The starting design is an antibody Fv that sits against the small ribosomal subunit protein bS6 of an unclassified Candidatus Omnitrophota bacterium, covering a face of strands and a neighbouring loop. All structures and binding effects described here are computed, and none has been measured.

Target: MEKTITARKYELVVIVDAKLLNEEKEAVCKEAADIVTKGGGKVINSQVWFDKHKFTFRIKKCTEGTYHLINFEGDASTVEKIHSNLRLNEKILRFAIMKAA

Starting design: VH: EVQLVQSGAEVKKPGESLKISCKGSGYSENEPGSGWVRQMPGKGLEWMGIIYLDEGDTRYSPSFQGQVTISADKSISTAYLQWSSLKASDTAMYYCARLDEILPALQFWGQGTLVTVSS VL: DIVMTQSPDSLAVSLGERATINCKSSQSYLNNNNISKLIAWYQQKPGQPPKLLIYWTSRRASGVPDRFSGSGSGTDFTLTISSLQAEDVAVYYCQQREGSQVTFGQGTKVEIK

Folding the sequences together gives this model.
Amino acid sequence: MEKTITARKYELVVIVDAKLLNEEKEAVCKEAADIVTKGGGKVINSQVWFDKHKFTFRIKKCTEGTYHLINFEGDASTVEKIHSNLRLNEKILRFAIMKAA
Amino acid sequence: EVQLVQSGAEVKKPGESLKISCKGSGYSENEPGSGWVRQMPGKGLEWMGIIYLDEGDTRYSPSFQGQVTISADKSISTAYLQWSSLKASDTAMYYCARLDEILPALQFWGQGTLVTVSS
Amino acid sequence: DIVMTQSPDSLAVSLGERATINCKSSQSYLNNNNISKLIAWYQQKPGQPPKLLIYWTSRRASGVPDRFSGSGSGTDFTLTISSLQAEDVAVYYCQQREGSQVTFGQGTKVEIK
């Protein structure tokens, strides 16, 4: 069975406590990007999506988060590895990986 | 996968009380709250409010604050929408839905509960 | 308070033709200029609950056909059905969220011409 490998574009949202210092937020974003790279993904760009965004409910006692958006490329096995490793990071309040259009 | 099952249709008279339910199965860590949406006959969707099942915190739309009570029983994964005194203008379809924090969107919807209030 | 205004209120389109629905937000979520990632679209067929169609302005929800696409930025957003099918007869709603408050557009009815 021959498998065709196609790089696909993804968007990773990473949410951290909005009250962290900017240096701390940048460190978590870098940790998330490193997880992407270690999982076999290629980071295309990274940016703060929202510096402060109110949650609908509290997440780990936080009412607001800083939302980071990381665009990356990879295949489906890459996404599974990245997802598993992101779940282990206690500094990340929530994350989601979505296939880009 | 979250599945939402609502209680059945109700036919009531003005002044009567009513409590309708929305029972969920499954959970997403990003969708811990149960929201309520009203749709009056021939009209659009109206946000009523949301309850967070884990903590019982409730947030109402300004238009519905004081008009209804949203509550929950976490032990059975069930949210409720309640009127102490129904009016004919409460005649509508009522949907429950779960709000995803990241999308942010109402990804999972109940089948709706038709409430008819008439003399 | 955010108001979401859709246009047109109703739209009649021939089978296989393009349908375009517009949604305008009364205010932009200007922090980082990423409001376009927050818009959702719903399809509601007669007698059915609404169904999530599009999230993050342009992402199709699971099981949504490729003929549906979303776009927009700032305060102006569009849902496009590239080739209308009979099963696409429905009312379409846009939606935005601020904190715990969800706001829907008034809806756009799409019919076969």

Numbering is sequential along each chain. Binder residues are marked HC (heavy chain) or LC (light chain), and unmarked residues are the target's. On the strands, HC Ile102 and LC Trp56 cover a hydrophobic patch around Val13, while LC Lys37 and LC Arg59 form salt bridges with Glu11. On the loop, HC Tyr52, HC Glu101 and LC Arg97 gather around Thr56. Each step is compared with the working design, the best so far.

The first step is HC I102L/LC N34M. HC Ile102, in CDR-H3, rests on Val13, Ile15, Phe95 and Ala96, while LC Asn34 grazes Phe50. If only gains are worth paying for, does this pair qualify? It doesn't; predicted binding goes down. The variant cannot be placed reliably on the target, so its contacts are unknown. The patch may prefer isoleucine's branching, but either swap could be responsible.

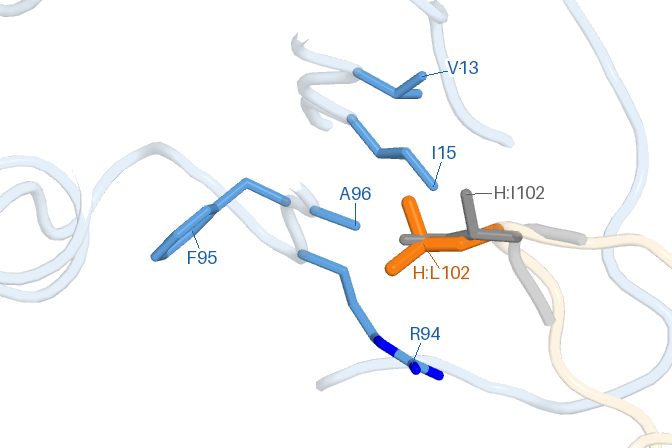
HC I102L, with the old side chain in gray, the new one in orange, and target Val13, Ile15, Arg94, Phe95 and Ala96 in blue. These views use one predicted model apiece and draw its polar contacts as dashes; only those that persist from model to model count as bonds in the text.

HC Glu101 lies against Phe55 and hydrogen-bonds to Thr56 and Tyr67. Is the HC E101Q version a better binder? No, the two are predicted to be on par. The binder shifts, and the glutamine bonds to the Phe57 backbone and touches Ile59. The charge seems dispensable here, perhaps because new contacts offset the old.

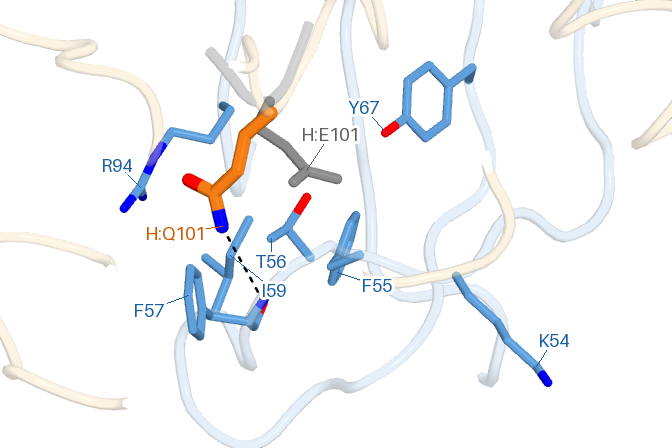
HC E101Q near target Phe55, Thr56, Phe57, Ile59 and Tyr67.

HC Leu99, also in CDR-H3, leans on Thr56. Does HC L99F bind less well? No, it is modelled to bind about as well. The phenylalanine finds no lasting partner, and HC Pro32 leaves Phe57 while HC Glu29 reaches His83. The leucine's contact may be minor, or these changes may cancel.

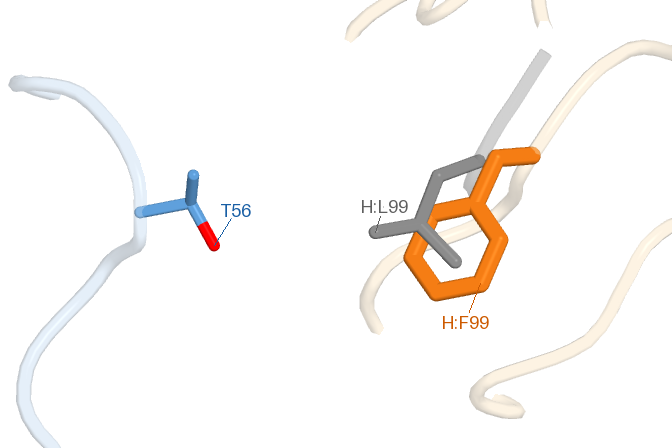
HC L99F beside target Thr56.

HC E101G/LC N34R removes the side chain that bonds to Thr56 and Tyr67, and puts a positive charge where asparagine brushes Phe50. Would you keep it or drop it? Drop it; predicted binding suffers. Again no dependable arrangement emerges. Glycine may loosen CDR-H3, though this pair and the first both replace LC Asn34, which makes that position a suspect too.

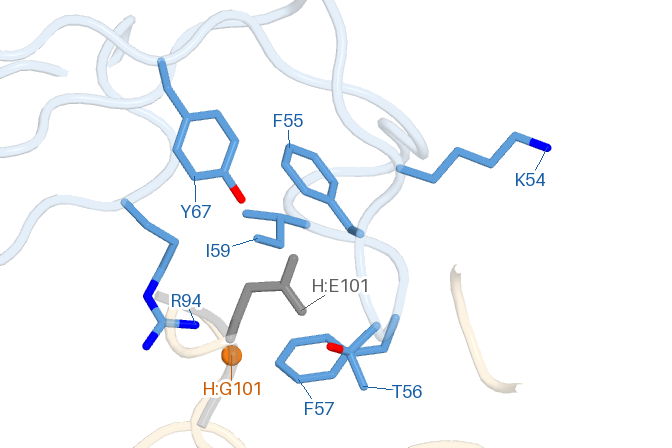
HC E101G near target Phe55, Thr56 and Tyr67.

In CDR-H2, HC Tyr52 covers Thr56 and Phe57 and bonds to the Thr56 backbone. Does HC Y52N earn a place on a tight budget? It does; predicted binding rises sharply, and this becomes the working design. Asparagine retains only the Phe57 contact, but HC Ile50 now meets Thr56 and Phe57, and HC Asp57 joins it at Phe57 as HC Pro32 lets go. The large ring probably kept its neighbours from settling against the target loop.

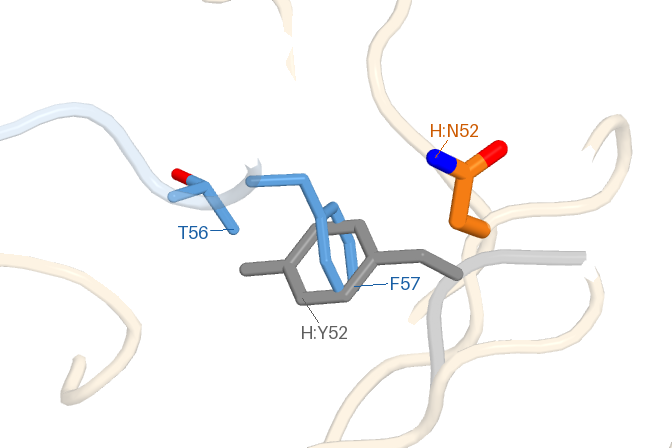
HC Y52N beside target Thr56 and Phe57.

HC E31D/LC R97K preserves both charges. HC Glu31 has no regular partner, and LC Arg97, in CDR-L3, now bonds to Thr56. Does the pair make a better binder? Yes, it is predicted to, and both swaps are carried forward. The aspartate stays free, while the lysine bonds to His53, Thr56 and the Lys54 backbone. LC Asn34 and LC Lys37 also gain bonds to the target backbone. Lysine's compact tip may suit this loop, although neither swap is tested alone.

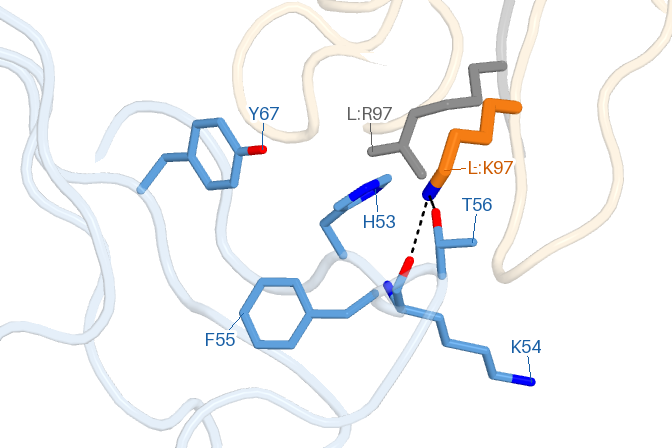
LC R97K among target His53, Lys54, Phe55 and Thr56.

In HC P104L/LC N33P, the outgoing HC Pro104 only skims His53, and LC Asn33 only skims Phe50. Does this variant bind less well? No, its computed binding is better, and both swaps join the working design. The leucine reaches Phe50 and His53, and LC Trp56 adds contacts with Phe50 and Leu69. A longer hydrophobic side chain plausibly fills space beside the target's rings. The new proline makes no sustained contact but might help by stiffening CDR-L1.

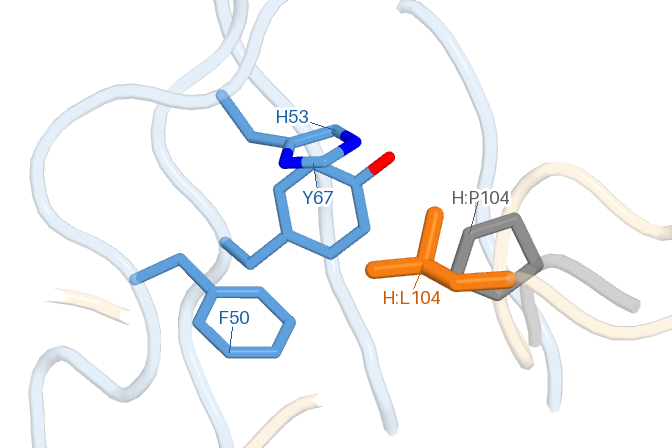
HC P104L near target Phe50, His53 and Tyr67.

LC Leu38, in CDR-L1, also rests against Phe50. Would you keep LC L38N? Either way; predicted binding hardly shifts, so the leucine stays. Asparagine still touches the ring, although LC Lys97 loses its bond to the Lys54 backbone. This position apparently tolerates a polar side chain of similar size.

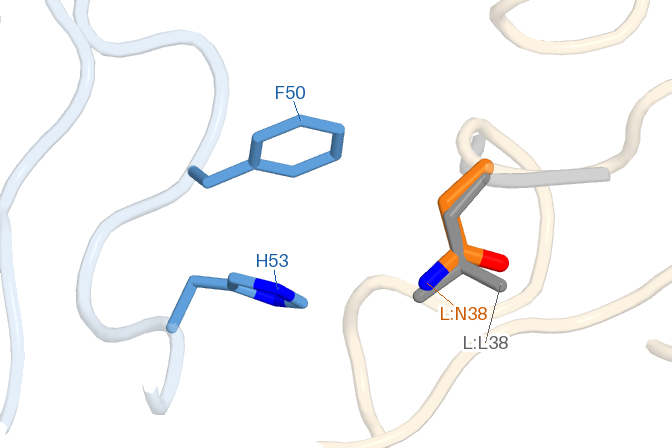
LC L38N beside target Phe50 and His53.

HC G33R/HC I102D introduces charges in place of a glycine at the edge of Phe57 and the isoleucine on Val13, Ile15 and Ala96. Is it worth the expense? It isn't; predicted binding falls steeply. The aspartate forms a salt bridge with Arg94 but abandons Val13 and Ile15. The arginine touches Phe57 while bringing its positive charge close to Arg94. Lost hydrophobic cover and charge repulsion could each outweigh the bridge.

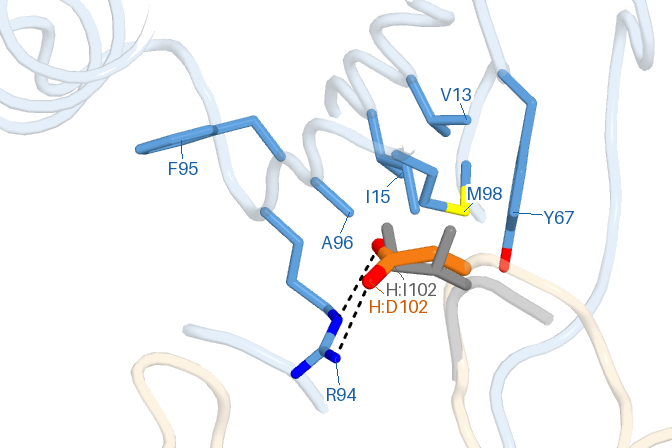
HC I102D near target Val13, Ile15, Arg94 and Ala96.

HC E101Q/LC R59N neutralizes the glutamate at Phe55 and Thr56, along with the CDR-L2 arginine paired with Glu11. Is this the better binder? No, it is expected to be much poorer. Glutamine holds the Thr56 backbone but loses Phe55 and the bond to the threonine's side chain. Asparagine scarcely reaches Glu11, and LC Trp56 leaves Phe50 and Leu69. The broken salt bridge is a likely cause, since HC E101Q alone was tolerated, though in an earlier design that could respond differently.

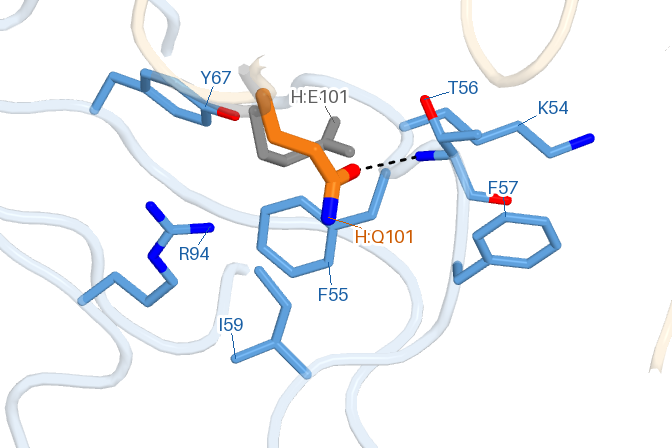
HC E101Q near target Lys54, Phe55, Thr56 and Tyr67.

HC E101D/LC S100N shortens that same glutamate and enlarges a CDR-L3 serine lying against Thr56. Does it bind less well? Yes, far less well in the prediction. Aspartate preserves the hydrogen bonds but no longer touches Phe55. Asparagine stays against Thr56, while LC Lys97 releases the Lys54 backbone. Shorter reach or crowding may matter, but such small changes do not fully explain so large a loss.

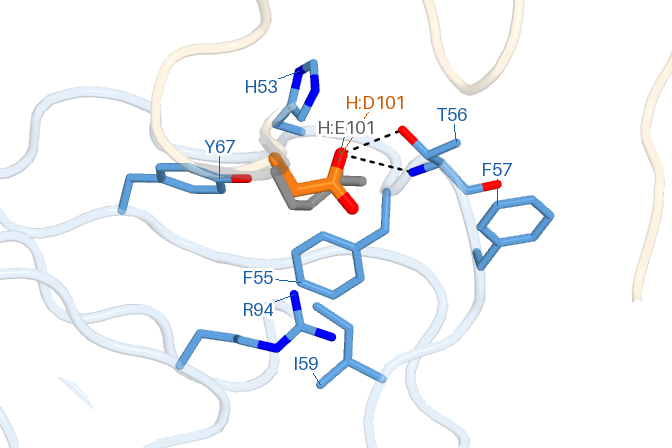
HC E101D near target His53, Phe55, Thr56 and Tyr67.

HC L104N/LC Y55I replaces the leucine on Phe50 and His53 and a framework tyrosine on Met98. Keep it or drop it? Drop it; modelled binding weakens. Asparagine merely brushes His53, isoleucine loses hold of Met98, and LC Lys37 comes away from Trp49. Both new side chains seem to leave hydrophobic surface uncovered.

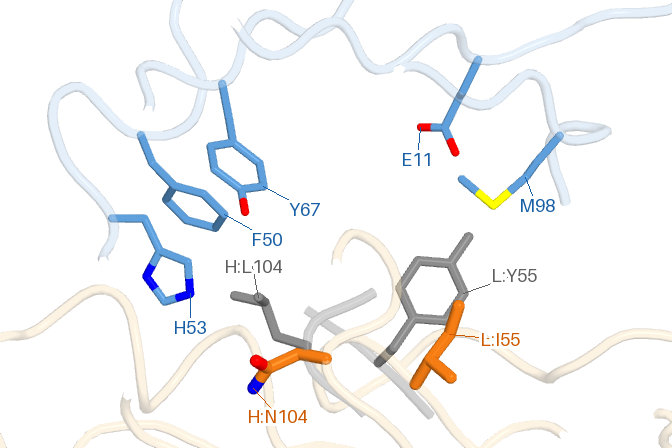
HC L104N and LC Y55I near target Phe50, His53 and Met98.

HC I102K/LC Y55N changes the isoleucine on Val13, Ile15 and Ala96, together with the tyrosine on Met98. Does it qualify as an improvement? It doesn't; computed binding declines. Lysine still covers the patch and extends to Arg94 and Phe95, but asparagine fails to hold Met98. A positive charge among hydrophobic residues and beside an arginine is probably costly, as may be the missing ring.

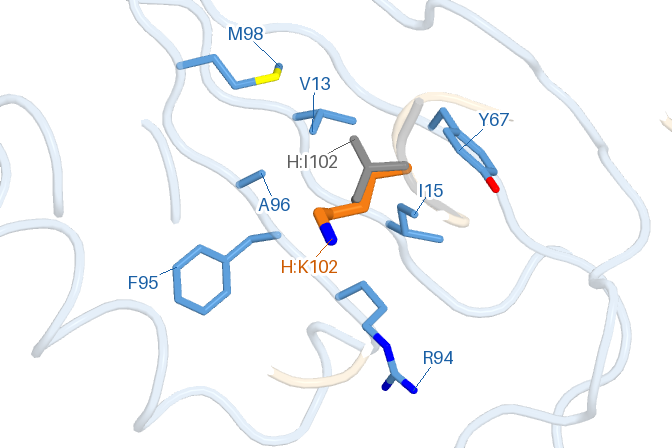
HC I102K among target Val13, Ile15, Arg94, Phe95 and Ala96.

HC G33S/HC L99Q puts polar groups where glycine grazes Phe57 and leucine meets Thr56. Is this version any better? No, the prediction has them about level, and the working design stands. Serine rests on Phe57 and glutamine bonds to Thr56, but LC Lys97 loses its bonds to His53 and Lys54. The gains and losses may simply balance.

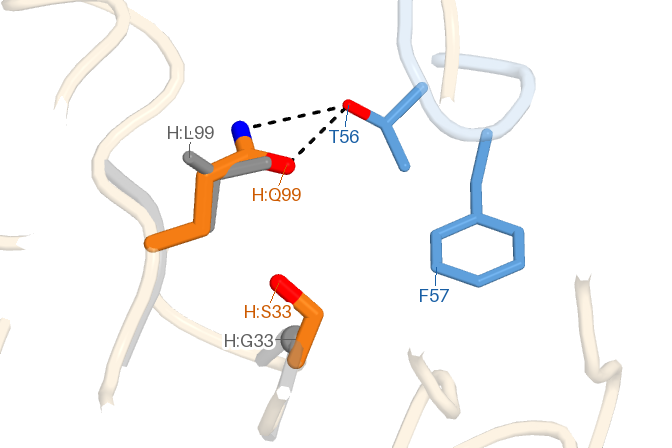
HC L99Q and HC G33S beside target Thr56 and Phe57.

In CDR-L3, LC Lys97 bonds to His53, Lys54 and Thr56, and the backbone of LC Gly99 bonds to Thr56. Does LC K97F/LC G99F bind less well? Yes, predicted binding is much weaker. LC Phe97 touches His53, LC Phe99 finds no stable partner, and CDR-L1 loses contacts with Trp49, Phe50 and Lys52. The rings cannot replace lysine's hydrogen bonds, and their bulk may push the light chain out of position.

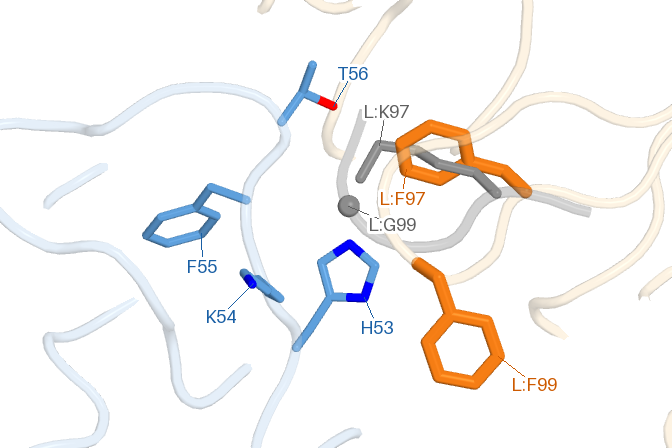
LC K97F and LC G99F near target His53, Lys54, Phe55 and Thr56.

HC N52V/LC S100A exchanges the asparagine on Phe57 and the serine on Thr56 for nonpolar residues. Would you keep this pair? Drop it; binding is predicted to suffer. Both contacts survive, but LC Lys97 loses its bonds to His53 and Lys54. Those same losses accompanied a level result with HC G33S/HC L99Q, so the contacts leave this decline unexplained.

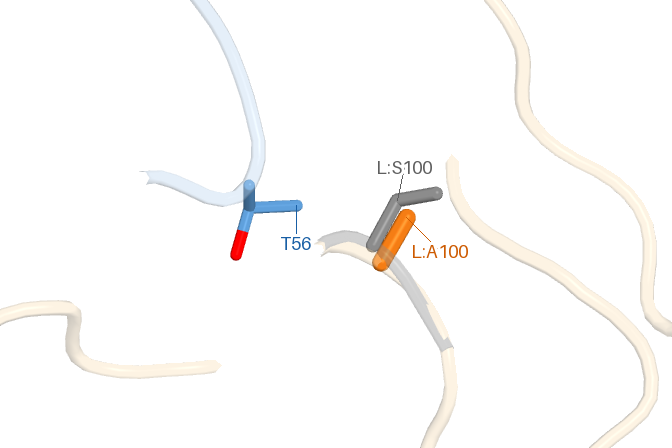
LC S100A beside target Thr56.

The best design overall carries HC E31D/Y52N/P104L and LC N33P/R97K. It is predicted to bind far better than the start, with a confidently modelled interface.

Final design: VH: EVQLVQSGAEVKKPGESLKISCKGSGYSENDPGSGWVRQMPGKGLEWMGIINLDEGDTRYSPSFQGQVTISADKSISTAYLQWSSLKASDTAMYYCARLDEILLALQFWGQGTLVTVSS VL: DIVMTQSPDSLAVSLGERATINCKSSQSYLNNPNISKLIAWYQQKPGQPPKLLIYWTSRRASGVPDRFSGSGSGTDFTLTISSLQAEDVAVYYCQQKEGSQVTFGQGTKVEIK

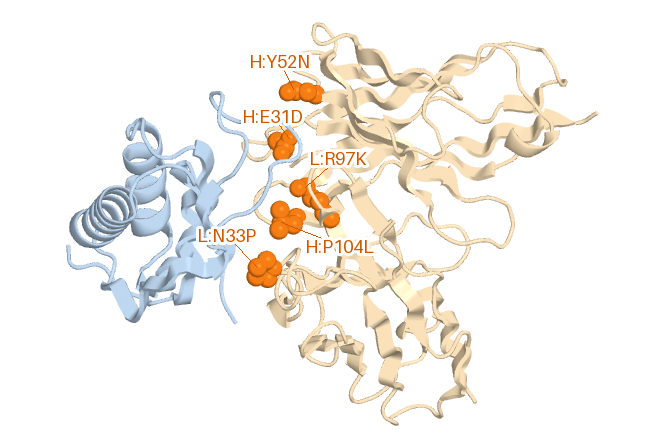
The final complex, with the target in pale blue, the binder in pale orange, and the side chains that differ from the start as orange spheres.

On the target's strands and around Phe50, the predictions favor hydrophobic cover: HC Ile102 on Val13, Ile15 and Ala96, HC Leu104 on Phe50 and His53, LC Tyr55 on Met98, and LC Trp56 on Val13, Trp49, Phe50 and Leu69. They also favor a positive partner for Glu11, supplied by LC Arg59.

Along the loop from His53 to Phe57, they favor polar groups of suitable size and reach: asparagine at HC 52, lysine at LC 97 and glutamate at HC 101, with small residues at LC 99 and LC 100. HC 99 and LC 38 appear more forgiving.

They discourage bulky rings at HC 52 or in CDR-L3, charge on the hydrophobic patch, positive groups near Arg94, and shortening HC Glu101. Only the preference for asparagine over tyrosine at HC 52 rests on a lone swap. The other preferences and warnings are inferred from contacts and paired swaps, and are less certain.